Q: An arginine projects from a strand of bS16, a protein of the bacterial small ribosomal subunit, toward a designed nanobody. What surrounds it?

The target: MAVHLRLARTGRHKRPMYRVVAADSRKARDGRFLEILGIFDPLKEAGVPELKQERVLNWLRHGAQPTVTVRTLLRRAGVWKQFEAEKAAQKKASAKS

The starting nanobody: QVQLQESGGGLVQPGGSLRLSCAASGRSFSDYNMSWFRQAPGKEREFVAVAHPFFGLTFYADSVQGRFTVSRDDAKNTVYLQMNSLKPEDTAVYYCAISDDDVDPEDVIYWGQGTQVTVSS

The predicted pose of the binder on its target:
Amino acid sequence: MAVHLRLARTGRHKRPMYRVVAADSRKARDGRFLEILGIFDPLKEAGVPELKQERVLNWLRHGAQPTVTVRTLLRRAGVWKQFEAEKAAQKKASAKS
Amino acid sequence: QVQLQESGGGLVQPGGSLRLSCAASGRSFSDYNMSWFRQAPGKEREFVAVAHPFFGLTFYADSVQGRFTVSRDDAKNTVYLQMNSLKPEDTAVYYCAISDDDVDPEDVIYWGQGTQVTVSS
Repeated sequence: MAVHLRLARTGRHKRPMYRVVAADSRKARDGRFLEILGIFDPLKEAGVPELKQERVLNWLRHGAQPTVTVRTLLRRAGVWKQFEAEKAAQKKASAKS
Repeated sequence: QVQLQESGGGLVQPGGSLRLSCAASGRSFSDYNMSWFRQAPGKEREFVAVAHPFFGLTFYADSVQGRFTVSRDDAKNTVYLQMNSLKPEDTAVYYCAISDDDVDPEDVIYWGQGTQVTVSS
């Protein structure tokens, strides 16, 4: 199963906002999501999303593929750096055995 | 009938600059993401930059961050790409694209025809 972490636009033209969601890569009817992982308000300062960090990491650990925009937002929030550090530590631990 | 027309490509020396434009017609795209992709010979089309329909919200591929600037003029239904400090690795056909949620190639609603950028001595 290919799961993507992607933006899903929500809100209306006067207050547009995005959800960061986990979604099946197959086109789901009416954009149904597997899980809502956070909110990105583009009008808030610094452009940093509010994320459920452990839920995002869990999806990444299971091979979910972020879009380029979501990966950028994960970097701004520090989640991508943490994921990469976890992978590096896991790889180092495996090499010891 | 929606049409996207890129312009501004050409041949430039390394370190030079180019400004690409993409004018959309047929309807307003002020509520849509306007983005740029590129495809070098023998490679897959890759994301370059996106201008979301919000104040100043832009994202860039790591390879162009700090050198390229995307902008839009919704009154002209047009997206721009200012490319500075060009490198031979930037040589590609550049495409503009329209999408409504994210910028995955599969989510692009309309593609432009492309304009060639060549960076060579």

A: That is target R9, numbering each chain sequentially. The site also holds basic R6, R71 and R75, polar T67 and T69, and ring-bearing P16, Y18, F40 and P42. Every structure and binding effect here is computed, not measured.

Q: The first mutant has D100R and I109L in the binder's CDR3. D100 grazes target R9, while I109 makes no lasting contact. What happens?

A: Predicted affinity increases greatly, and this becomes the reference, the design that the next mutant builds on. R100 lies against target R9, L109 stays clear, and binder F54 gains target K14. Arginines can stack their flat ends despite like charges, which may apply here, though neither mutation is isolated.

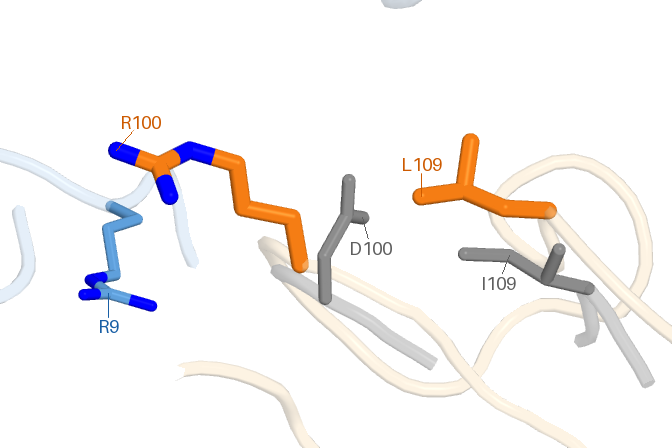
D100R and I109L near target R9, with old side chains gray, new ones orange and target residues blue. Each close-up shows one of several predicted models, with close polar atoms joined by dashes; the text counts only contacts that most of the models share.

Q: What about L57V with R100W? L57, in CDR2, rests on target F40 and P42, and R100 on R9.

A: Computed binding goes down sharply. V57 keeps only P42, probably being too short for F40. W100 still meets R9, but salt bridges from binder D31 to target R9 and binder D62 to target R71 disappear.

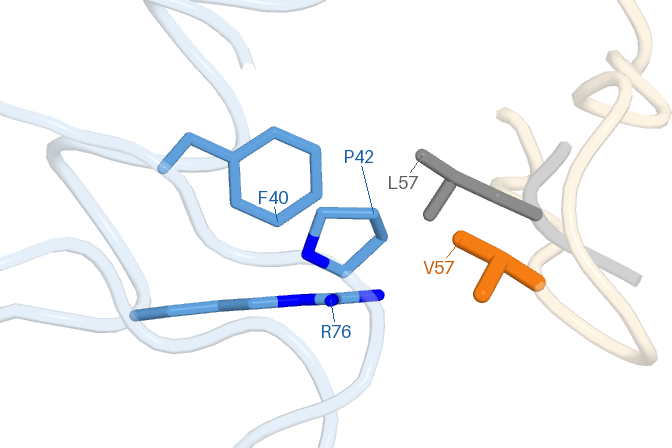
L57V with target F40, P42 and R76.

Q: And D31G with R100D? Both old residues meet target R9, and D31, in CDR1, also hydrogen-bonds to target H13.

A: The pair is predicted to destabilize the complex severely, and no reliable pose emerges. Glycine cannot form D31's salt bridge, and aspartate lacks arginine's reach, so either could contribute.

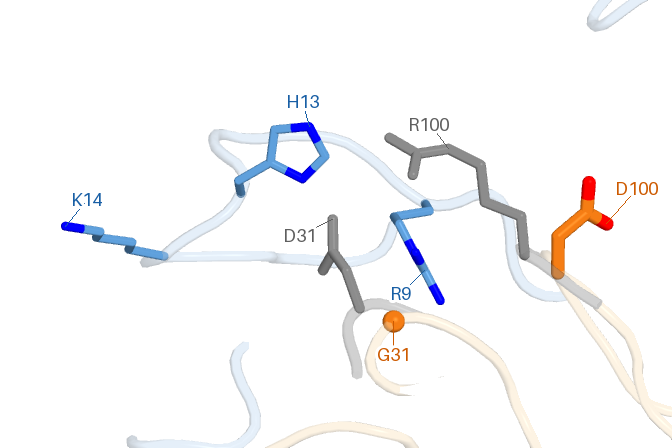
D31G and R100D with target R9, H13 and K14.

Q: Take R100E and E106Y. R100 lies along target R9, and E106 has no persistent partner.

A: Predicted affinity decreases. E100 only skims R9, Y106 brushes target S25, and binder D31 loses its salt bridge. An opposite charge near R9 apparently offers no automatic advantage.

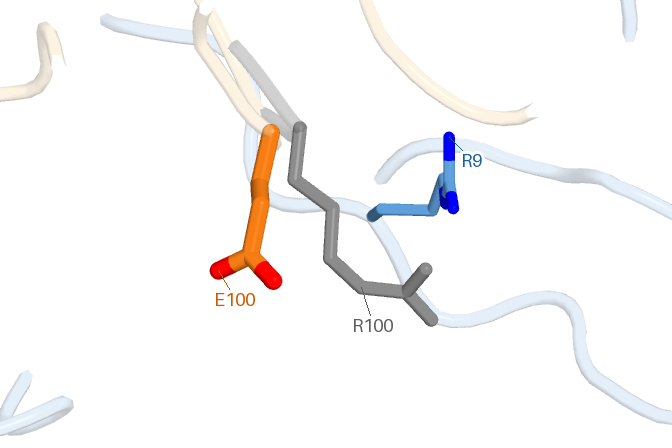
R100E beside target R9.

Q: How do V50Y and V103T fare? Binder V50 lightly touches target T69, and V103 rests against it.

A: They are expected to reduce affinity greatly, leaving the binder's placement uncertain. Tyrosine may crowd this spot, or threonine may bring an unsatisfied hydroxyl, but there are no dependable contacts to tell.

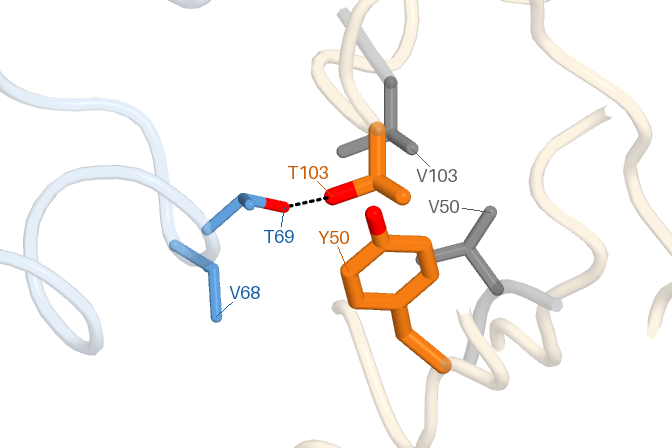
V50Y and V103T with target V68 and T69.

Q: D102E and D104E lengthen two CDR3 acids. D102 hydrogen-bonds to target T67, T69 and the L7 backbone, while D104 pairs with target R6.

A: Computed binding goes down. E102 keeps the hydrogen bonds but loses its snug contact with L7, and E104 trades R6 for T67. Binder D101 also lets go of target A8 and R9, suggesting that the extra length disturbs the loop's fit.

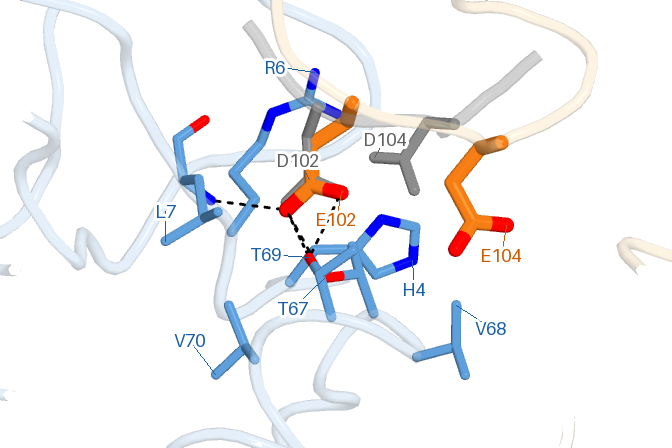
D102E and D104E with target R6, L7, T67 and T69.

Q: What follows from H52F and E106S? H52, in CDR2, touches and hydrogen-bonds to target Y18, while E106 has no regular contact.

A: The mutant is predicted to stabilize the complex and becomes the reference. F52 nestles against target L7, Y18 and T69, and S106 just reaches target R29. Broader nonpolar contact plausibly outweighs the lost hydrogen bond, although E106S may contribute.

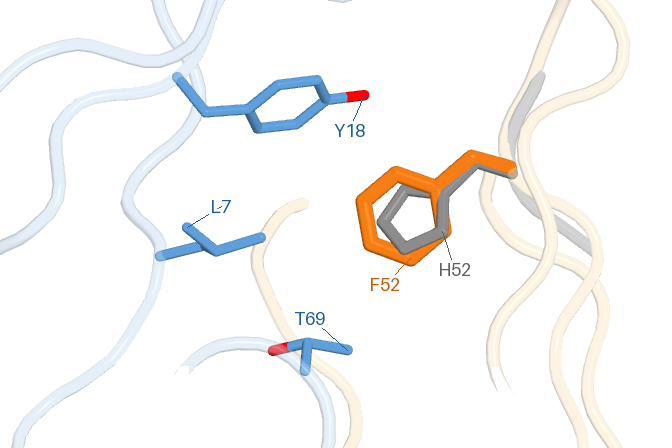
H52F with target L7, Y18 and T69.

Q: Now F52Y and L57F, where F52 sits against target L7, Y18 and T69, and L57 against F40?

A: Predicted affinity decreases steeply. Y52 adds a hydrogen bond to T69 while binder D102 loses its own, so the hydroxyl may compete for that partner. F57 keeps F40 and reaches target R76, and its bulk could also be a cost.

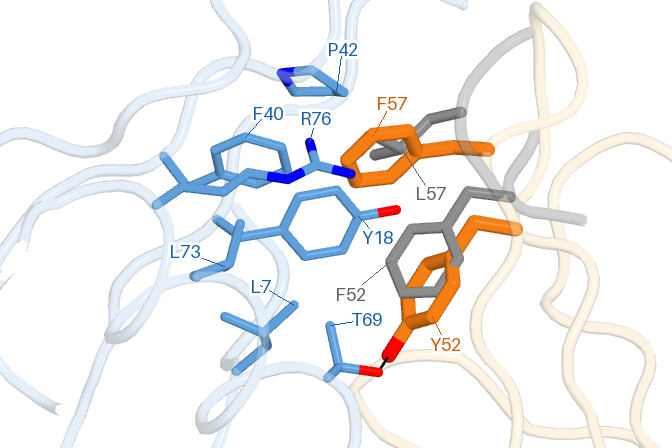
F52Y and L57F with target L7, Y18, F40, T69 and R76.

Q: Consider L57V with D101S. L57 touches target F40, while D101 lies on target A8 and hydrogen-bonds to the R9 backbone.

A: This is expected to reduce affinity. V57 shifts to target I39, S101 bonds through its backbone to target T10, and binder D62 loses target R71. The shorter side chains seem unable to hold the original contacts.

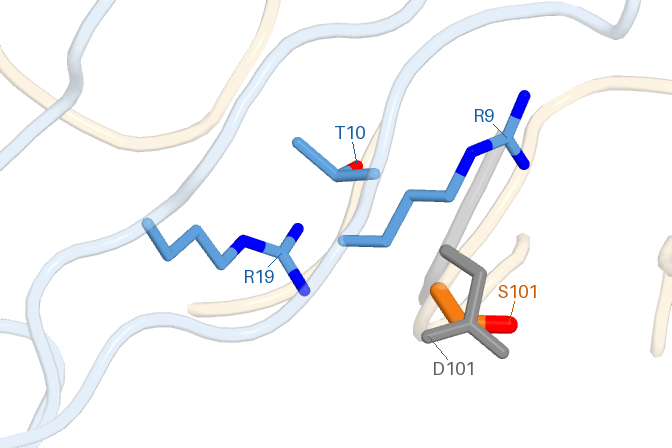
D101S with target R9, T10 and R19, the old binder overlaid on the new pose.

Q: And D101Y with D104R? D101 holds target A8 and R9, and D104 hydrogen-bonds to target H4.

A: Computed binding drops a long way, with no trustworthy pose. Replacing two small acids with a bulky ring and a positive charge probably suits this basic surface poorly.

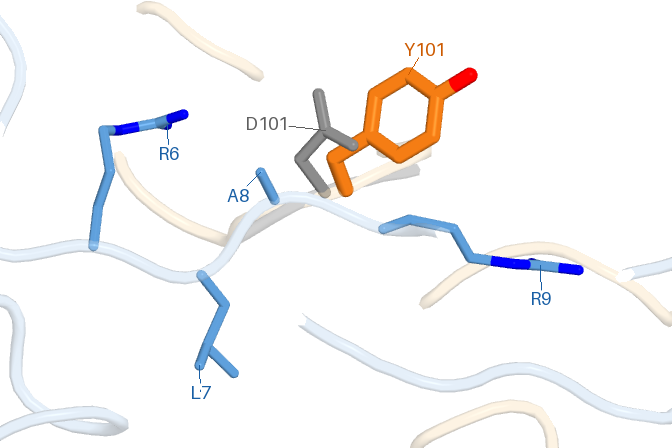
D101Y with target R6, L7, A8 and R9, the mutant overlaid on the reference pose.

Q: What do D31L and F54D do? D31 engages target R9 and H13, and F54, in CDR2, leans on target K14 and P16.

A: Predicted affinity decreases. L31 retains only the backbone hydrogen bond to R9. D54 touches P16 and forms its own salt bridge with R9, which apparently cannot make up for the lost contacts.

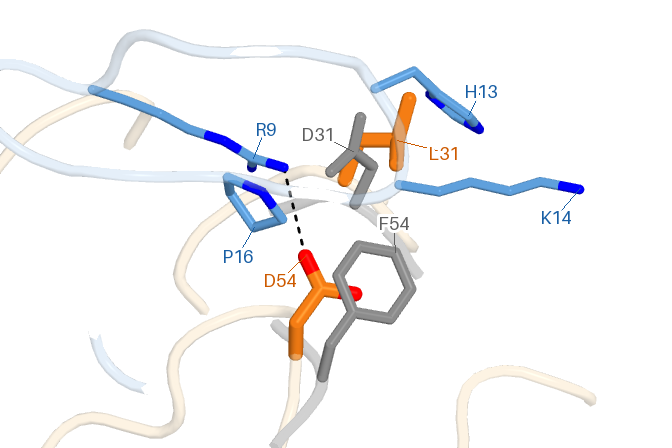
D31L and F54D with target R9, H13, K14 and P16.

Q: Try F59H and R100Y. F59 covers target T69, T72 and L73 on a helix, and R100 meets target R9.

A: They are predicted to destabilize the complex greatly, and the pose is unresolved. A smaller, polar histidine may cover the helix poorly, but R100Y could equally be responsible.

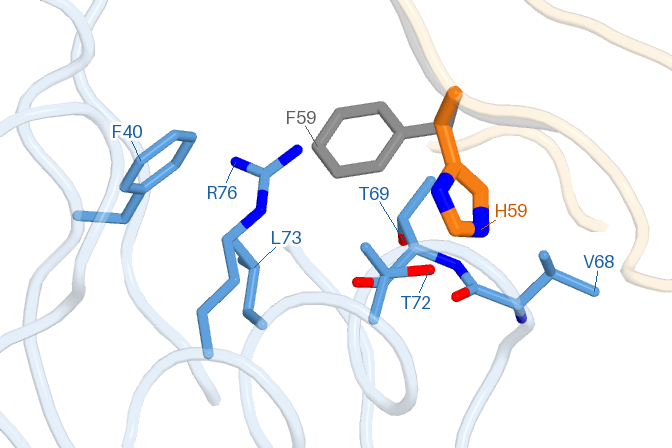
F59H with target T69, T72 and L73, the mutant overlaid on the reference pose.

Q: What of F55K and V103A? Binder F55 touches target P16, P42 and L43, while V103 grazes T69.

A: The pair is expected to enhance affinity, making this the reference. Neither new residue keeps a stable contact. However, binder F54 leaves target K14 and gains Y18 and P42, and binder D104 meets target T67. Removing a neighboring ring may let F54 settle in, though V103A could matter too.

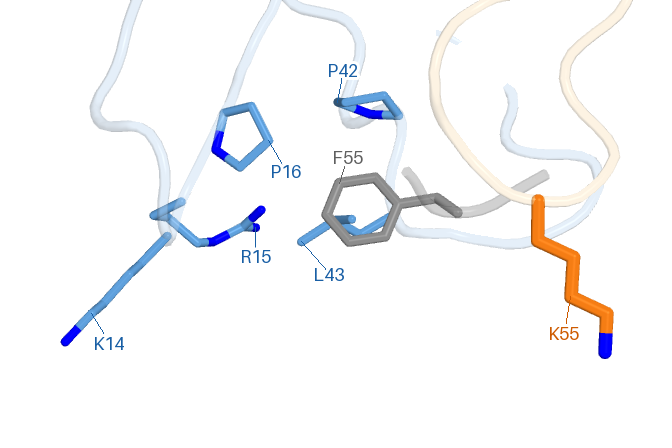
F55K with target P16, P42 and L43.

Q: Suppose F59Y comes with R100D, altering the ring on target T69, T72 and L73 and the arginine beside R9.

A: Computed binding goes down heavily, and the binder sits differently. Y59 meets target R75 instead, and D100 has no lasting partner. Support at both the helix and R9 seems to be lost, with neither mutation singled out.

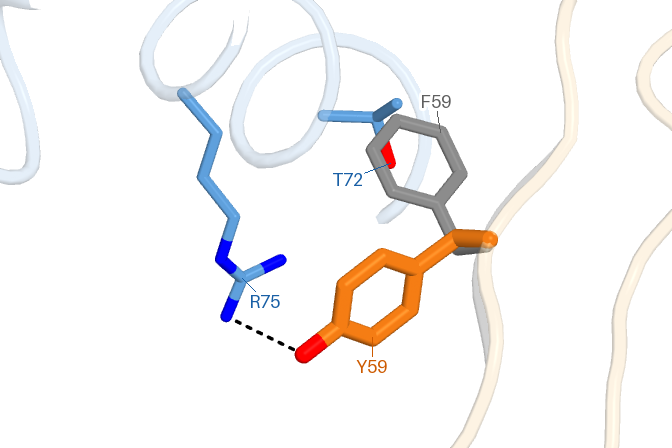
F59Y with target T72 and R75, the old binder overlaid on the new pose.

Q: How about F54H and L57T? F54 spans target P16, Y18, P42 and L43, and L57 touches F40 and P42.

A: They are expected to reduce affinity. H54 touches just K14 and P16, while T57 keeps F40 and bonds backbone to backbone with P42. New hydrogen bonds, including binder N33 to target Y18, seemingly fail to replace the nonpolar coverage.

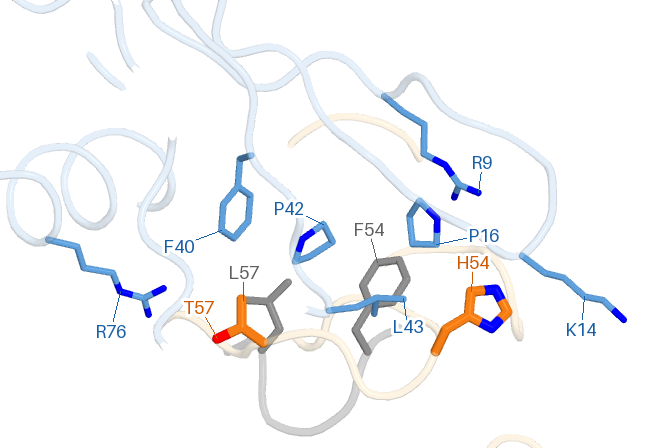
F54H and L57T with target K14, P16, F40, P42 and L43.

Q: And L57V with T58P? L57 rests on target F40 and P42, and T58 brushes target R76.

A: Predicted affinity decreases. V57 has only a backbone hydrogen bond to P42, and P58 still brushes R76. Binder F52 moves from target T69 toward F40 and P42, while F54 loses Y18 and P42. A shorter side chain or a rigid proline may reshape CDR2.

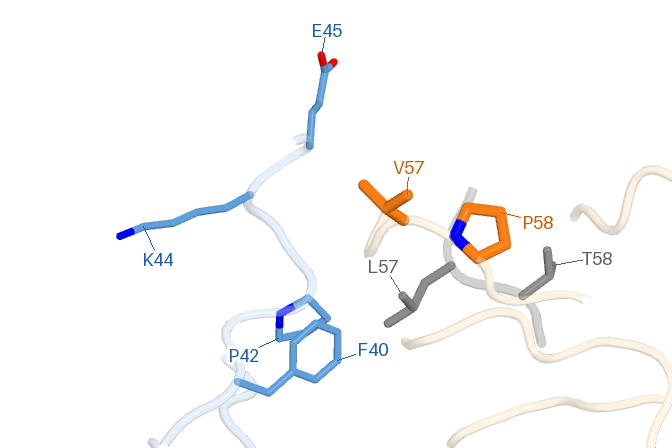
L57V and T58P with target F40, P42, K44 and E45.

Q: Which design comes out best?

A: The one carrying D100R, I109L, H52F, E106S, F55K and V103A. Its predicted affinity is far above the start's, and its interface is modelled with confidence.

Its sequence: QVQLQESGGGLVQPGGSLRLSCAASGRSFSDYNMSWFRQAPGKEREFVAVAFPFKGLTFYADSVQGRFTVSRDDAKNTVYLQMNSLKPEDTAVYYCAISRDDADPSDVLYWGQGTQVTVSS

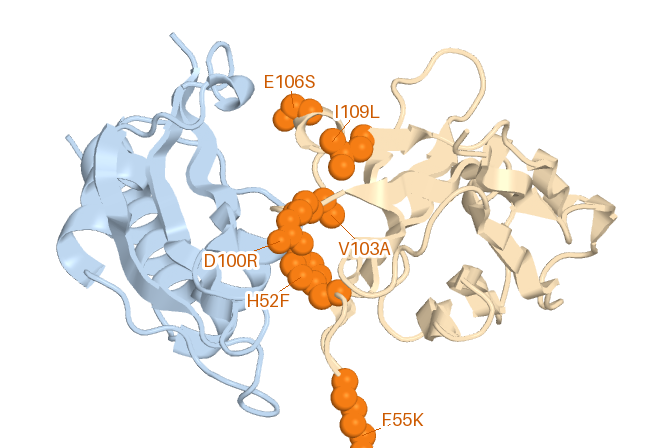
The final complex, target pale blue and binder pale orange, with side chains that differ from the start as orange spheres.

Q: So what does this target want from a binder?

A: The predictions favor a nonpolar CDR2 face: F52 on target L7, Y18 and T69, F54 on P16, Y18, P42 and L43, L57 on F40 and P42, and F59 on the helix. Framework F47 covers target V68. Position 55 needs no ring, and 103 can be small.

They also favor short acids on the binder: D31 for target R9, D62 for R71 and R75, D107 for R6, D101 and D102 for the strand's backbone, and D104 beside T67. Binder R100 is preferred next to target R9 despite the like charge.

Since mutations come in pairs, individual blame is uncertain. Still, the predictions argue against replacing R100, resizing L57, making the rings at 52, 54 or 59 more polar, adding bulk at 50, and lengthening or removing the aspartates at 31, 101, 102 and 104.